Mutational analysis of a minibinder designed against a tetratricopeptide repeat protein from Bacillota

Target sequence: PLAECQVGFFYHEGLGVEKNDERAFYWTERAAEHGDRDGQCNLAWFYEEGIGTAVDLEQAKKWYLCAAKQDHDLAISKCREWNMECTETE

Starting binder sequence: SAKVAMKLAEEAIKILEEYDLSPDDMANIIAKLELKLEKLGISEEIVDASIRYVYFRLSEKLPMPIMSEIVKKVREKLAKARQ

A model of the two together, with the target as the first chain:
């Protein structure tokens, strides 16, 4: 079965479907809200690049931190690039 | 044939999943697979489906920023090869 974040990928790249970044964002957001660390990292990237949404670096940082707390390698690298601490929070 | 296309796609997937390859190396392998399928006379529809299957398998393990880079590089390499 196709994961929600993979549906987002297919819509973003137009793989087997007509390219549609609004739908890509929708499915990626659903994955992130369901706790999928890949979805969280991808959603952060969408906010960073303005894919299916307006660029929003504050949201991008929040979602990269969420994914990094789940040991997502790319998200951890992004947090380091932006000098963000991946610390325990309540 | 569809059977031949799937076999070649699975062989490419083994290499793509077994080694720690750069996005450019992965794109080379995928572009070469697509060109090989075309050279064998396999229909565009089956070639496209085979390549989507490769992307599906890679996307299970790689995040979208990396996958997007790979897809872009594959498209660039195919455009250059078809000039």
């Amino acid at each position: 079965p196709l994961a929600e974040c993979q549906v987002g990928f297919f819509y973003h790249e137009g793989l087997g479907v007509e390219k549609n970044d609004e739908r890509a964002f929708y499915w990626t957001e659903r994955a992130a809200e369901h706790g999928d660390r890949d979805g969280q990292c991808n959603l952060a990237w969408f906010y960073e690049e303005g894919i299916g949404t307006a660029v929003d670096l504050e949201q991008a940082k929040k979602w990269y931190l969420c994914a990094a707390k789940q040991d997502h390698d790319l998200a951890i690298s992004k947090c380091r690039e932006w000098n963000m601490e991946c610390t325990e929070t309540e | 044939s569809a059977k031949v296309a799937m076999k070649l796609a699975e062989e490419a997937i083994k290499i793509l999943e077994e080694y720690d390859l750069s996005p450019d190396d992965m794109a080379n392998i995928i572009a070469k697979l697509e060109l090989k399928l075309e050279k064998l006379g396999i229909s565009e529809e089956i070639v496209d489906a085979s390549i989507r299957y490769v992307y599906f398998r890679l996307s299970e393990k790689l995040p979208m920023p990396i996958m997007s880079e790979i897809v872009k590089k594959v498209r660039e390499k195919l455009a250059k090869a078809r000039q």

The site on the target was largely helical. It included Gln6, Phe9, Phe10, His12 and Glu13, the nearby loop residues Leu2, Leu15 and Gly16, and, further along the chain, Asn42, Trp45, Phe46, Leu74 and Lys78. The 83-residue binder met this surface with helices 3 and 4 and the loop between them. All structures and effects on binding described here were predicted by computation, and none was measured experimentally. Each mutant was made from the best design so far and compared with it; mutations always refer to the binder.

The first mutant was Arg52Lys, in helix 3, where the arginine lay against Leu15 and Gly16 of the target. Predicted affinity fell. Lysine kept the positive charge and touched the same residues, so the contacts did not explain the loss. The starting design was retained.

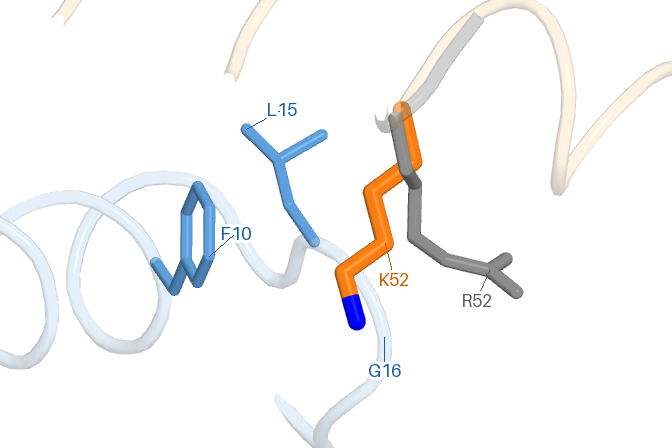
Arg52Lys near target Phe10, Leu15 and Gly16, with the old side chain in gray, the new one in orange and target residues in blue. Each close-up shows one of several predicted models, with close polar atoms joined by dashes; the discussion ignores those that don't recur across predictions.

Pro65Glu/Glu69Lys altered helix 4. Pro65 had rested on target Trp45 and Leu74, whereas Glu69 had no lasting contact with the target. This mutant was a better predicted binder and became the best design so far. Glu65 gave up Leu74 but stayed against Trp45 and formed a salt bridge with target Lys78, although it also came near the like charge of target Glu48. Lys69 did not engage the target. The new ion pair was a plausible source of the gain, but the mutations were not tested separately.

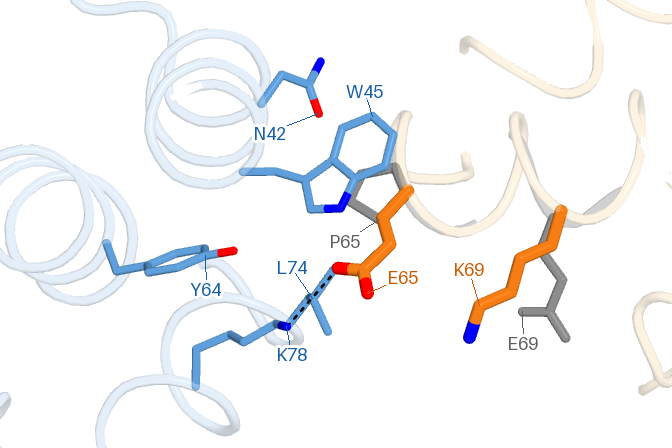
Pro65Glu/Glu69Lys with target Asn42, Trp45, Tyr64, Leu74 and Lys78.

Glu65Phe/Ser68Trp placed aromatic side chains in helix 4. Glu65 had contacted target Trp45 and Lys78, and Ser68 had touched Trp45 while hydrogen bonding to target Glu13. By the model, the mutant was far less likely to bind, and it could not be placed reliably on the target. Loss of the polar interactions and crowding around Trp45 were both possible causes, and neither mutation was kept.

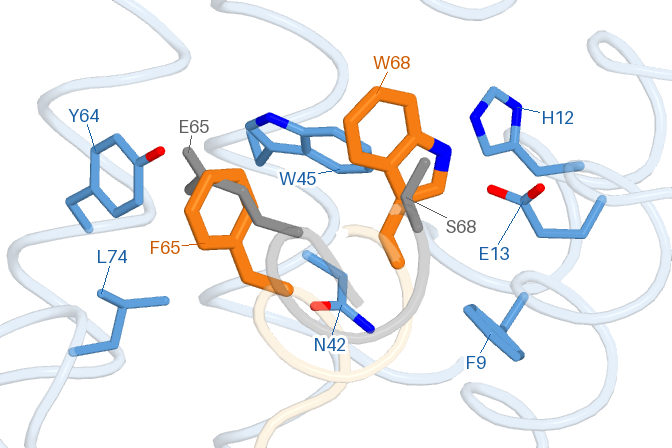
Glu65Phe/Ser68Trp with target residues including Phe9, His12, Glu13 and Trp45.

Met64Trp replaced a helix 4 residue that sat among target Phe9, His12, Asn42, Trp45 and Phe46, with a backbone hydrogen bond to Asn42. Predicted affinity decreased sharply, and no dependable complex was obtained. A flexible methionine can follow the shape of an aromatic pocket, whereas the broad, rigid indole probably did not fit. Met64 was retained.

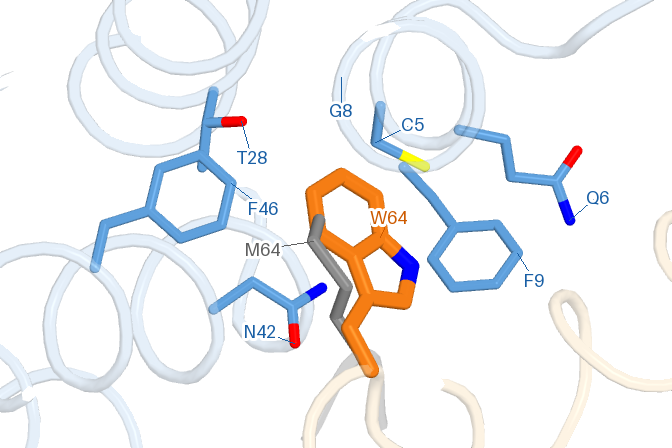
Met64Trp with target residues including Gly8, Phe9, Asn42 and Phe46.

Phe56Asn/Ser59Lys changed helix 3. Phe56 had lain against target Gln6 and made a backbone hydrogen bond with it, while Ser59 had hydrogen bonded to Gln6 and touched target Phe9. The result was a much poorer predicted binder, with an uncertain position on the target, and it was discarded. Asparagine removed hydrophobic surface and lysine put a long, charged chain where a small one had been; either could have been responsible.

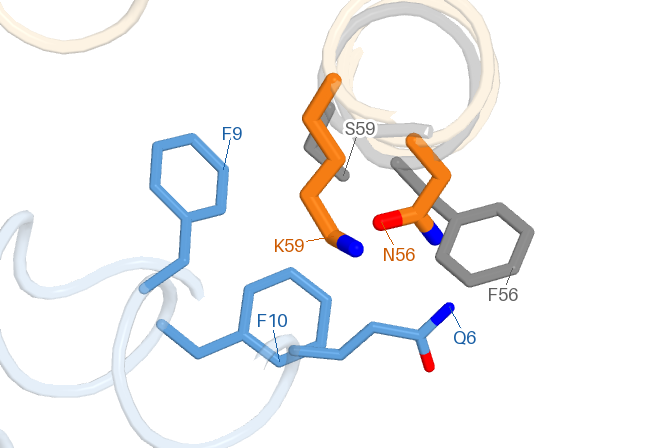
Phe56Asn/Ser59Lys with target Gln6, Phe9 and Phe10.

Pro63Ala/Arg75Phe combined a loop mutation with one in helix 4. Pro63 had touched target Leu74, and Arg75 had formed both a salt bridge with target Glu13 and a hydrogen bond to its backbone. Predicted affinity fell steeply, and the model settled on no trustworthy arrangement. Phenylalanine could supply neither polar interaction, and alanine may have loosened the loop, but their shares of the loss were unknown. Both were dropped.

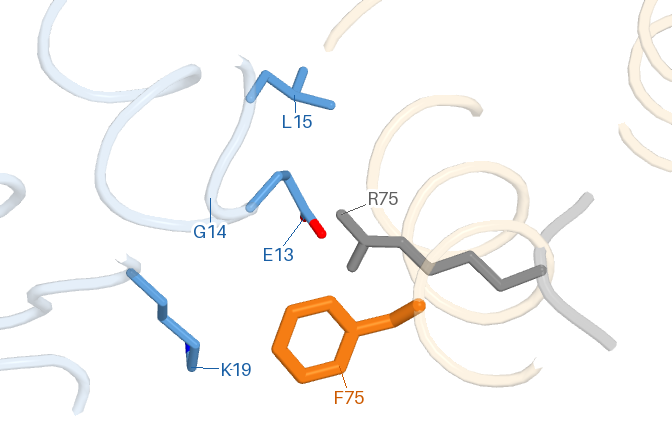
Arg75Phe, laid onto the earlier design's pose, with target Glu13, Gly14, Leu15 and Lys19.

Glu60Tyr lay in helix 3, where the glutamate only grazed target Gln6. Predicted affinity rose, and the mutation was carried forward. Tyr60 settled against Gln6, although binder Ser68 no longer touched target Trp45. The flat ring probably covered the glutamine more effectively than a flexible, charged side chain had, adding buried surface to the interface.

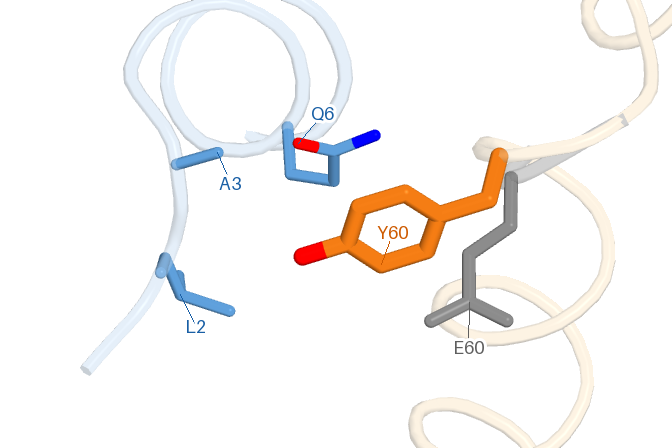
Glu60Tyr with target Leu2, Ala3 and Gln6.

Lys3Arg was made in helix 1, at a residue with no persistent target contact. Predicted affinity was essentially unchanged. Arginine also stayed clear of the target and preserved the charge, consistent with a neutral exchange, and it was not adopted.

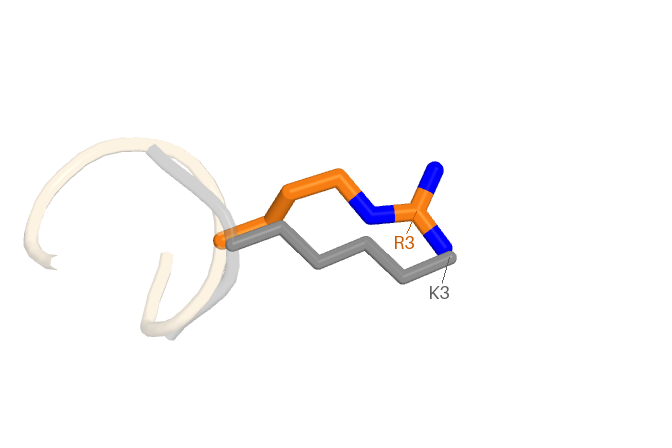
Lys3Arg, with no target residue close enough to be drawn.

Tyr55Pro replaced a helix 3 ring that leaned on target Phe9 and Leu15. The mutant was much less likely to bind, by the model, which gave it no well-defined placement. Proline removed the aromatic surface and, lacking a backbone amide hydrogen, may also have distorted the helix. The tyrosine was kept.

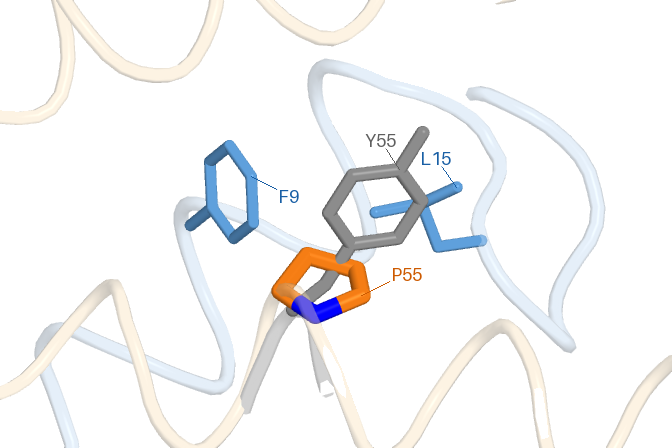
Tyr55Pro with target Phe9 and Leu15.

Ser59Thr/Glu65Pro added a methyl group in helix 3 and restored the original proline in helix 4. Ser59 had contacted target Gln6 and Phe9, and Glu65 had touched target Trp45 and paired with Lys78. A large decrease in predicted affinity followed, and the mutant was set aside. Thr59 kept the hydrogen bond to Gln6 and lay against both Gln6 and Phe9. Pro65 rested on Trp45 and Leu74, and binder Ser68 regained its contact with Trp45, but the salt bridge was gone. That loss probably contributed, and the branched threonine may have been awkward in a close-fitting helical position. The added contacts evidently did not compensate.

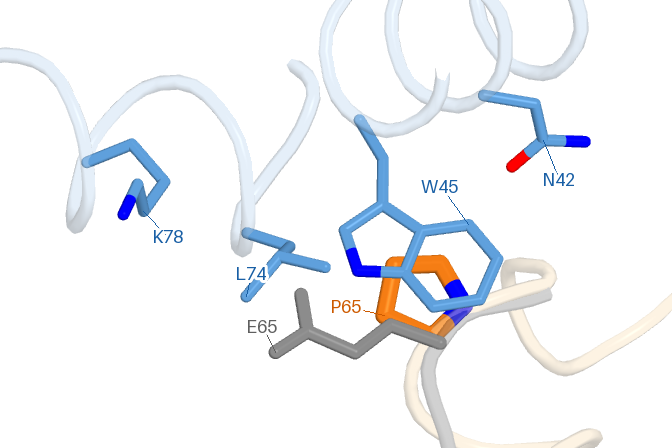
Glu65Pro with target Asn42, Trp45, Leu74 and Lys78.

Tyr55Arg returned to the helix 3 residue that covered target Phe9 and Leu15. It gave a far poorer predicted binder whose docking remained unresolved, and it was rejected. Because arginine is well suited to helices, this result suggested that helix distortion was not the whole story for proline: the nonpolar patch probably needed the ring that both mutations removed.

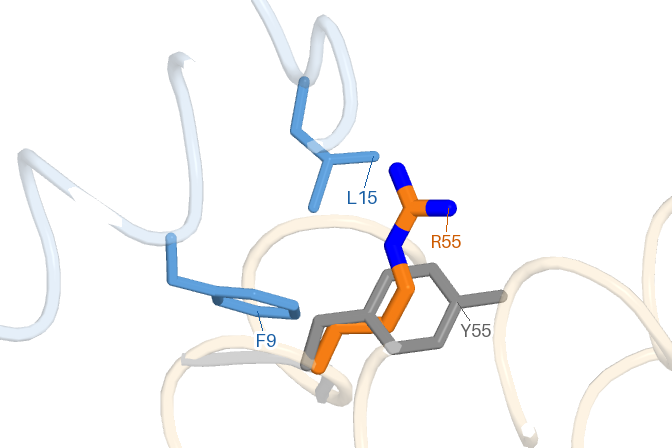
Tyr55Arg, laid onto the earlier design's pose, with target Phe9 and Leu15.

Asp25Ser removed a negative charge from helix 2, where the aspartate had no regular contact with the target. The mutant was about as likely to bind as before, by the model. Serine made no lasting contact either, in keeping with a position outside the interface, and the best design so far stood.

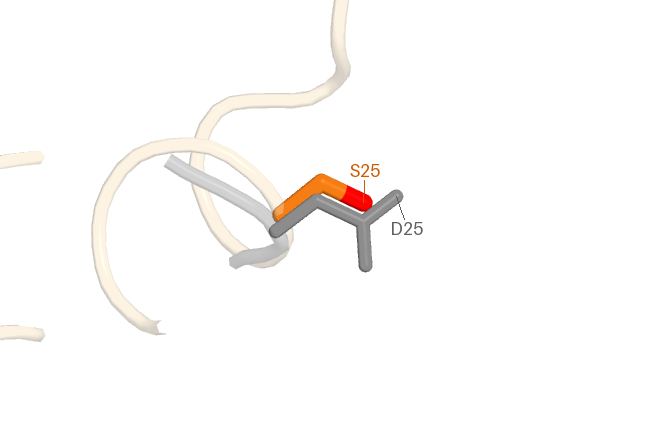
Asp25Ser, with no target residue near enough to be shown.

Phe56Tyr added a hydroxyl to a helix 3 ring that, in the best design so far, touched target Leu2, Gln6 and Phe10. Predicted affinity stayed about level. Tyr56 remained against Gln6 and Phe10, lost Leu2 and formed no new hydrogen bond. The hydroxyl thus appeared to be tolerated without being useful, and phenylalanine was retained.

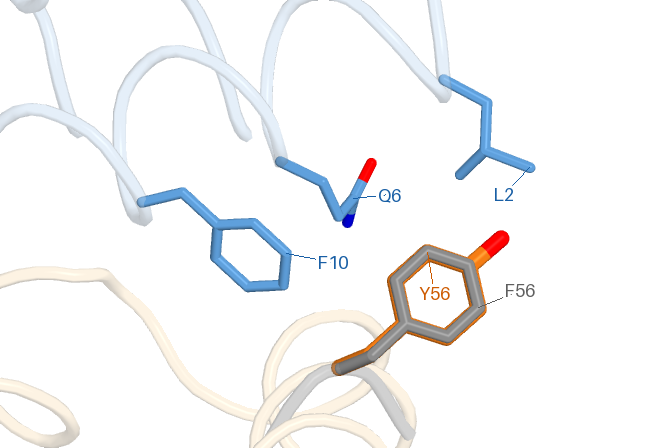
Phe56Tyr with target Leu2, Gln6 and Phe10.

Arg75Ala shortened the helix 4 side chain that engaged both the carboxylate and the backbone of target Glu13. Predicted affinity decreased, so the arginine was kept. Ala75 made no sustained contact with the target. This single mutation supported a contribution from the interactions with Glu13, although the loss was smaller than for Pro63Ala/Arg75Phe, where the phenyl ring or the loop change may have carried a further cost.

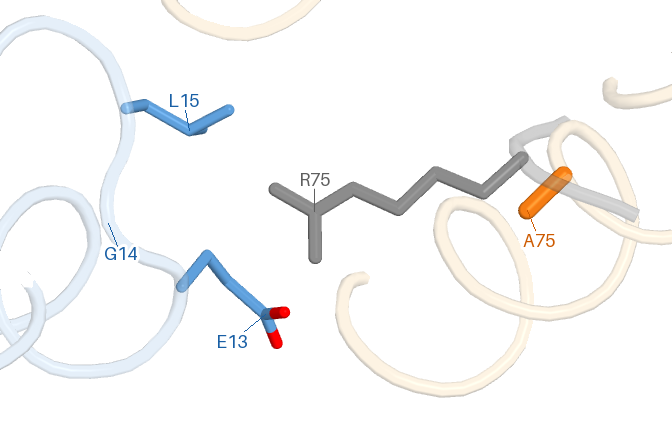
Arg75Ala with target Glu13, Gly14 and Leu15.

Val71Asn introduced an amide in helix 4, where valine sat against target Phe9 and Glu13. By the model, this mutant was far less likely to bind, and it was not kept. Asn71 touched and hydrogen bonded to Glu13 but left Phe9. Helix 3 contacts also shifted: binder Arg52 gained target Phe10 and Ser59 pressed on Gln6, while Phe56 lost Phe10, Ser59 lost Phe9 and Tyr60 lost Gln6. The new hydrogen bond apparently could not replace nonpolar cover for Phe9, which may have helped to seat the whole binder.

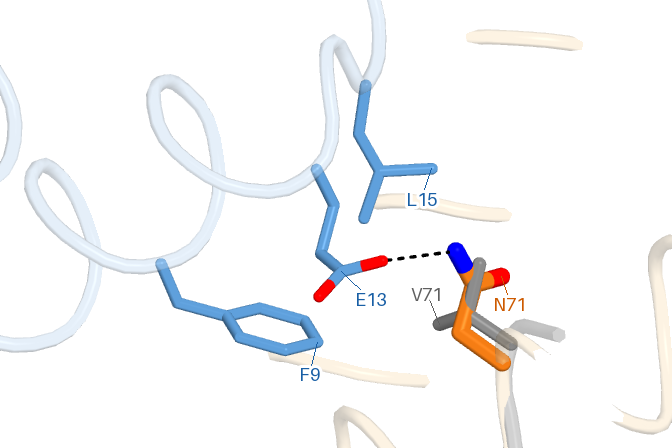
Val71Asn with target Phe9, Glu13 and Leu15.

Ser68Asn enlarged the helix 4 residue that hydrogen bonded to target Glu13. Predicted affinity fell markedly, and the binding mode became uncertain. Asparagine can also donate hydrogen bonds, so its size or geometry was a likelier problem than its polarity. A cramped position would also fit the earlier double mutant containing Trp68. Ser68 was retained.

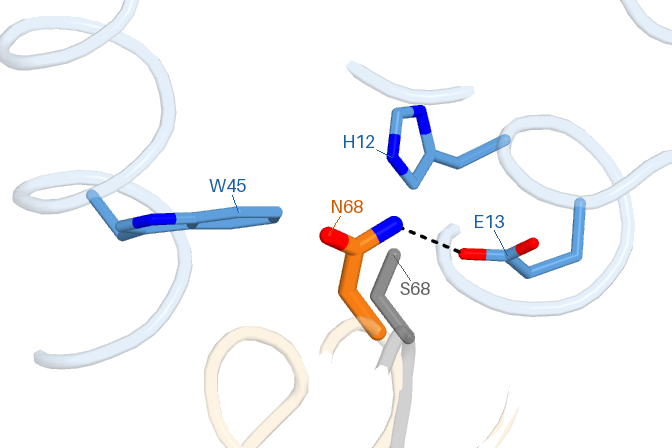
Ser68Asn with target His12, Glu13 and Trp45.

Arg52Trp/Met67Leu changed both interface helices. Arg52 had lain along target Leu15 and Gly16, and Met67 against target Phe9. The mutant was a much poorer predicted binder and was discarded. Trp52 reached Leu2, Phe10 and Leu15 but left Gly16, while Leu67 still touched Phe9. These contacts did not account for so large a loss. Removal of the arginine, as in Arg52Lys, or a poorer fit of branched leucine could have contributed.

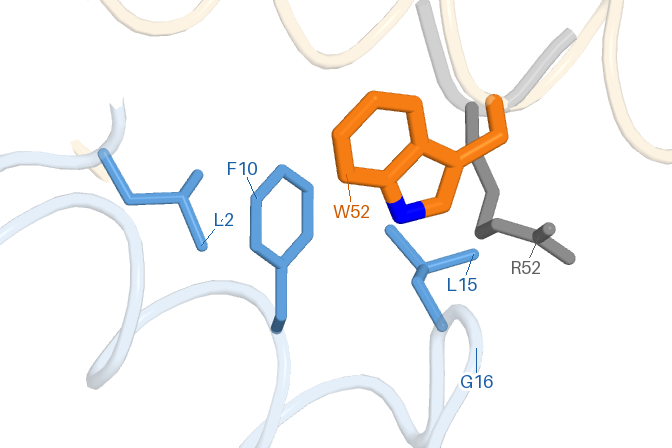
Arg52Trp with target Leu2, Phe10, Leu15 and Gly16.

Met67Phe changed only the helix 4 methionine that rested on target Phe9. Predicted affinity decreased greatly, and no credible complex emerged. Although aromatic rings often pair well, the space beside Phe9 may have required a slender, flexible chain, an interpretation also compatible with the Leu67 double mutant. Methionine was kept.

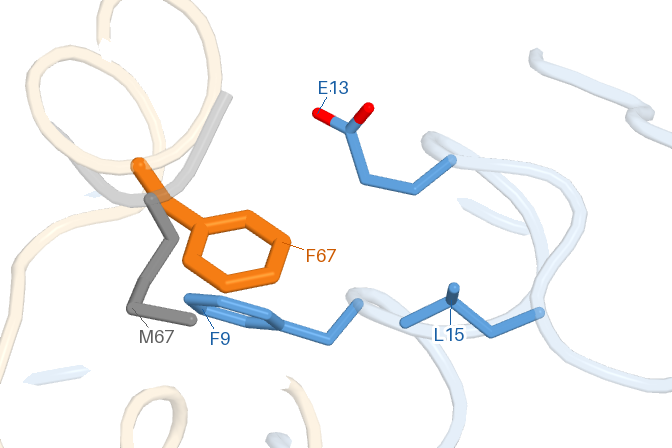
Met67Phe with target Phe9, Glu13 and Leu15.

Phe56Leu put an aliphatic side chain in helix 3 in place of the ring touching target Leu2, Gln6 and Phe10. Predicted affinity increased, and the mutant became the best design so far. Leu56 touched the same target residues, so the contacts alone did not explain the gain. Leucine may have fitted more comfortably than either aromatic residue while preserving the hydrophobic character that asparagine lacked.

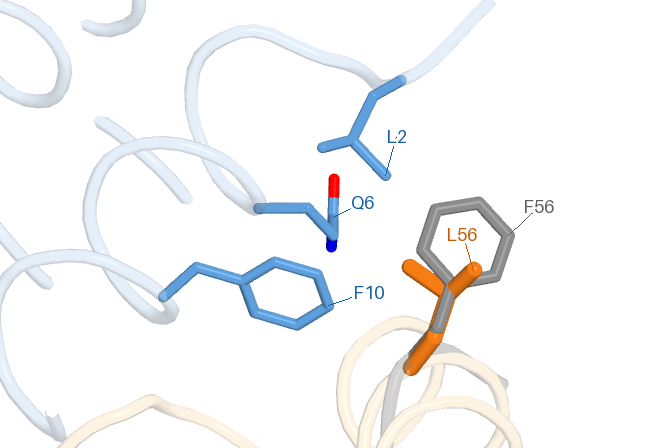
Phe56Leu with target Leu2, Gln6 and Phe10.

The best design overall was therefore Phe56Leu/Glu60Tyr/Pro65Glu/Glu69Lys. It was a far better predicted binder than the starting design, and its interface was modelled with confidence.

Final binder sequence: SAKVAMKLAEEAIKILEEYDLSPDDMANIIAKLELKLEKLGISEEIVDASIRYVYLRLSYKLPMEIMSKIVKKVREKLAKARQ

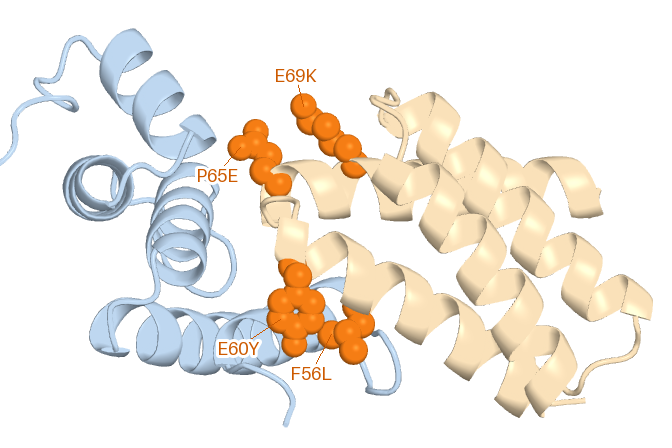
The final complex, with the target in pale blue, the binder in pale orange and the side chains that differ from the start as orange spheres.

Taken together, the predictions favored close-fitting nonpolar cover around target Phe9, supplied by binder Tyr55, Met67 and Val71, with flexible Met64 in the adjoining aromatic pocket. Near target Gln6, they favored leucine over an aromatic residue at binder position 56 and tyrosine over glutamate at position 60. The preferred polar groups were small Ser68 and long, positive Arg75 for target Glu13, and arginine rather than lysine at position 52, beside target Leu15 and Gly16. Binder Glu65, paired with target Lys78, Ser59, bonded to target Gln6, and Pro63, against target Leu74, also belonged to the favored interface, although they were varied only in double mutants.

The predictions argued against bulkier side chains at binder positions 64, 67 and 68, against proline or arginine at 55, against a polar amide at 71 and against removing the charge at 75. The mutations tried at positions 3 and 25, away from the interface, made little difference. For this target, the model favored side chains of the right size and shape, and an added contact or hydrogen bond did not by itself ensure higher predicted affinity.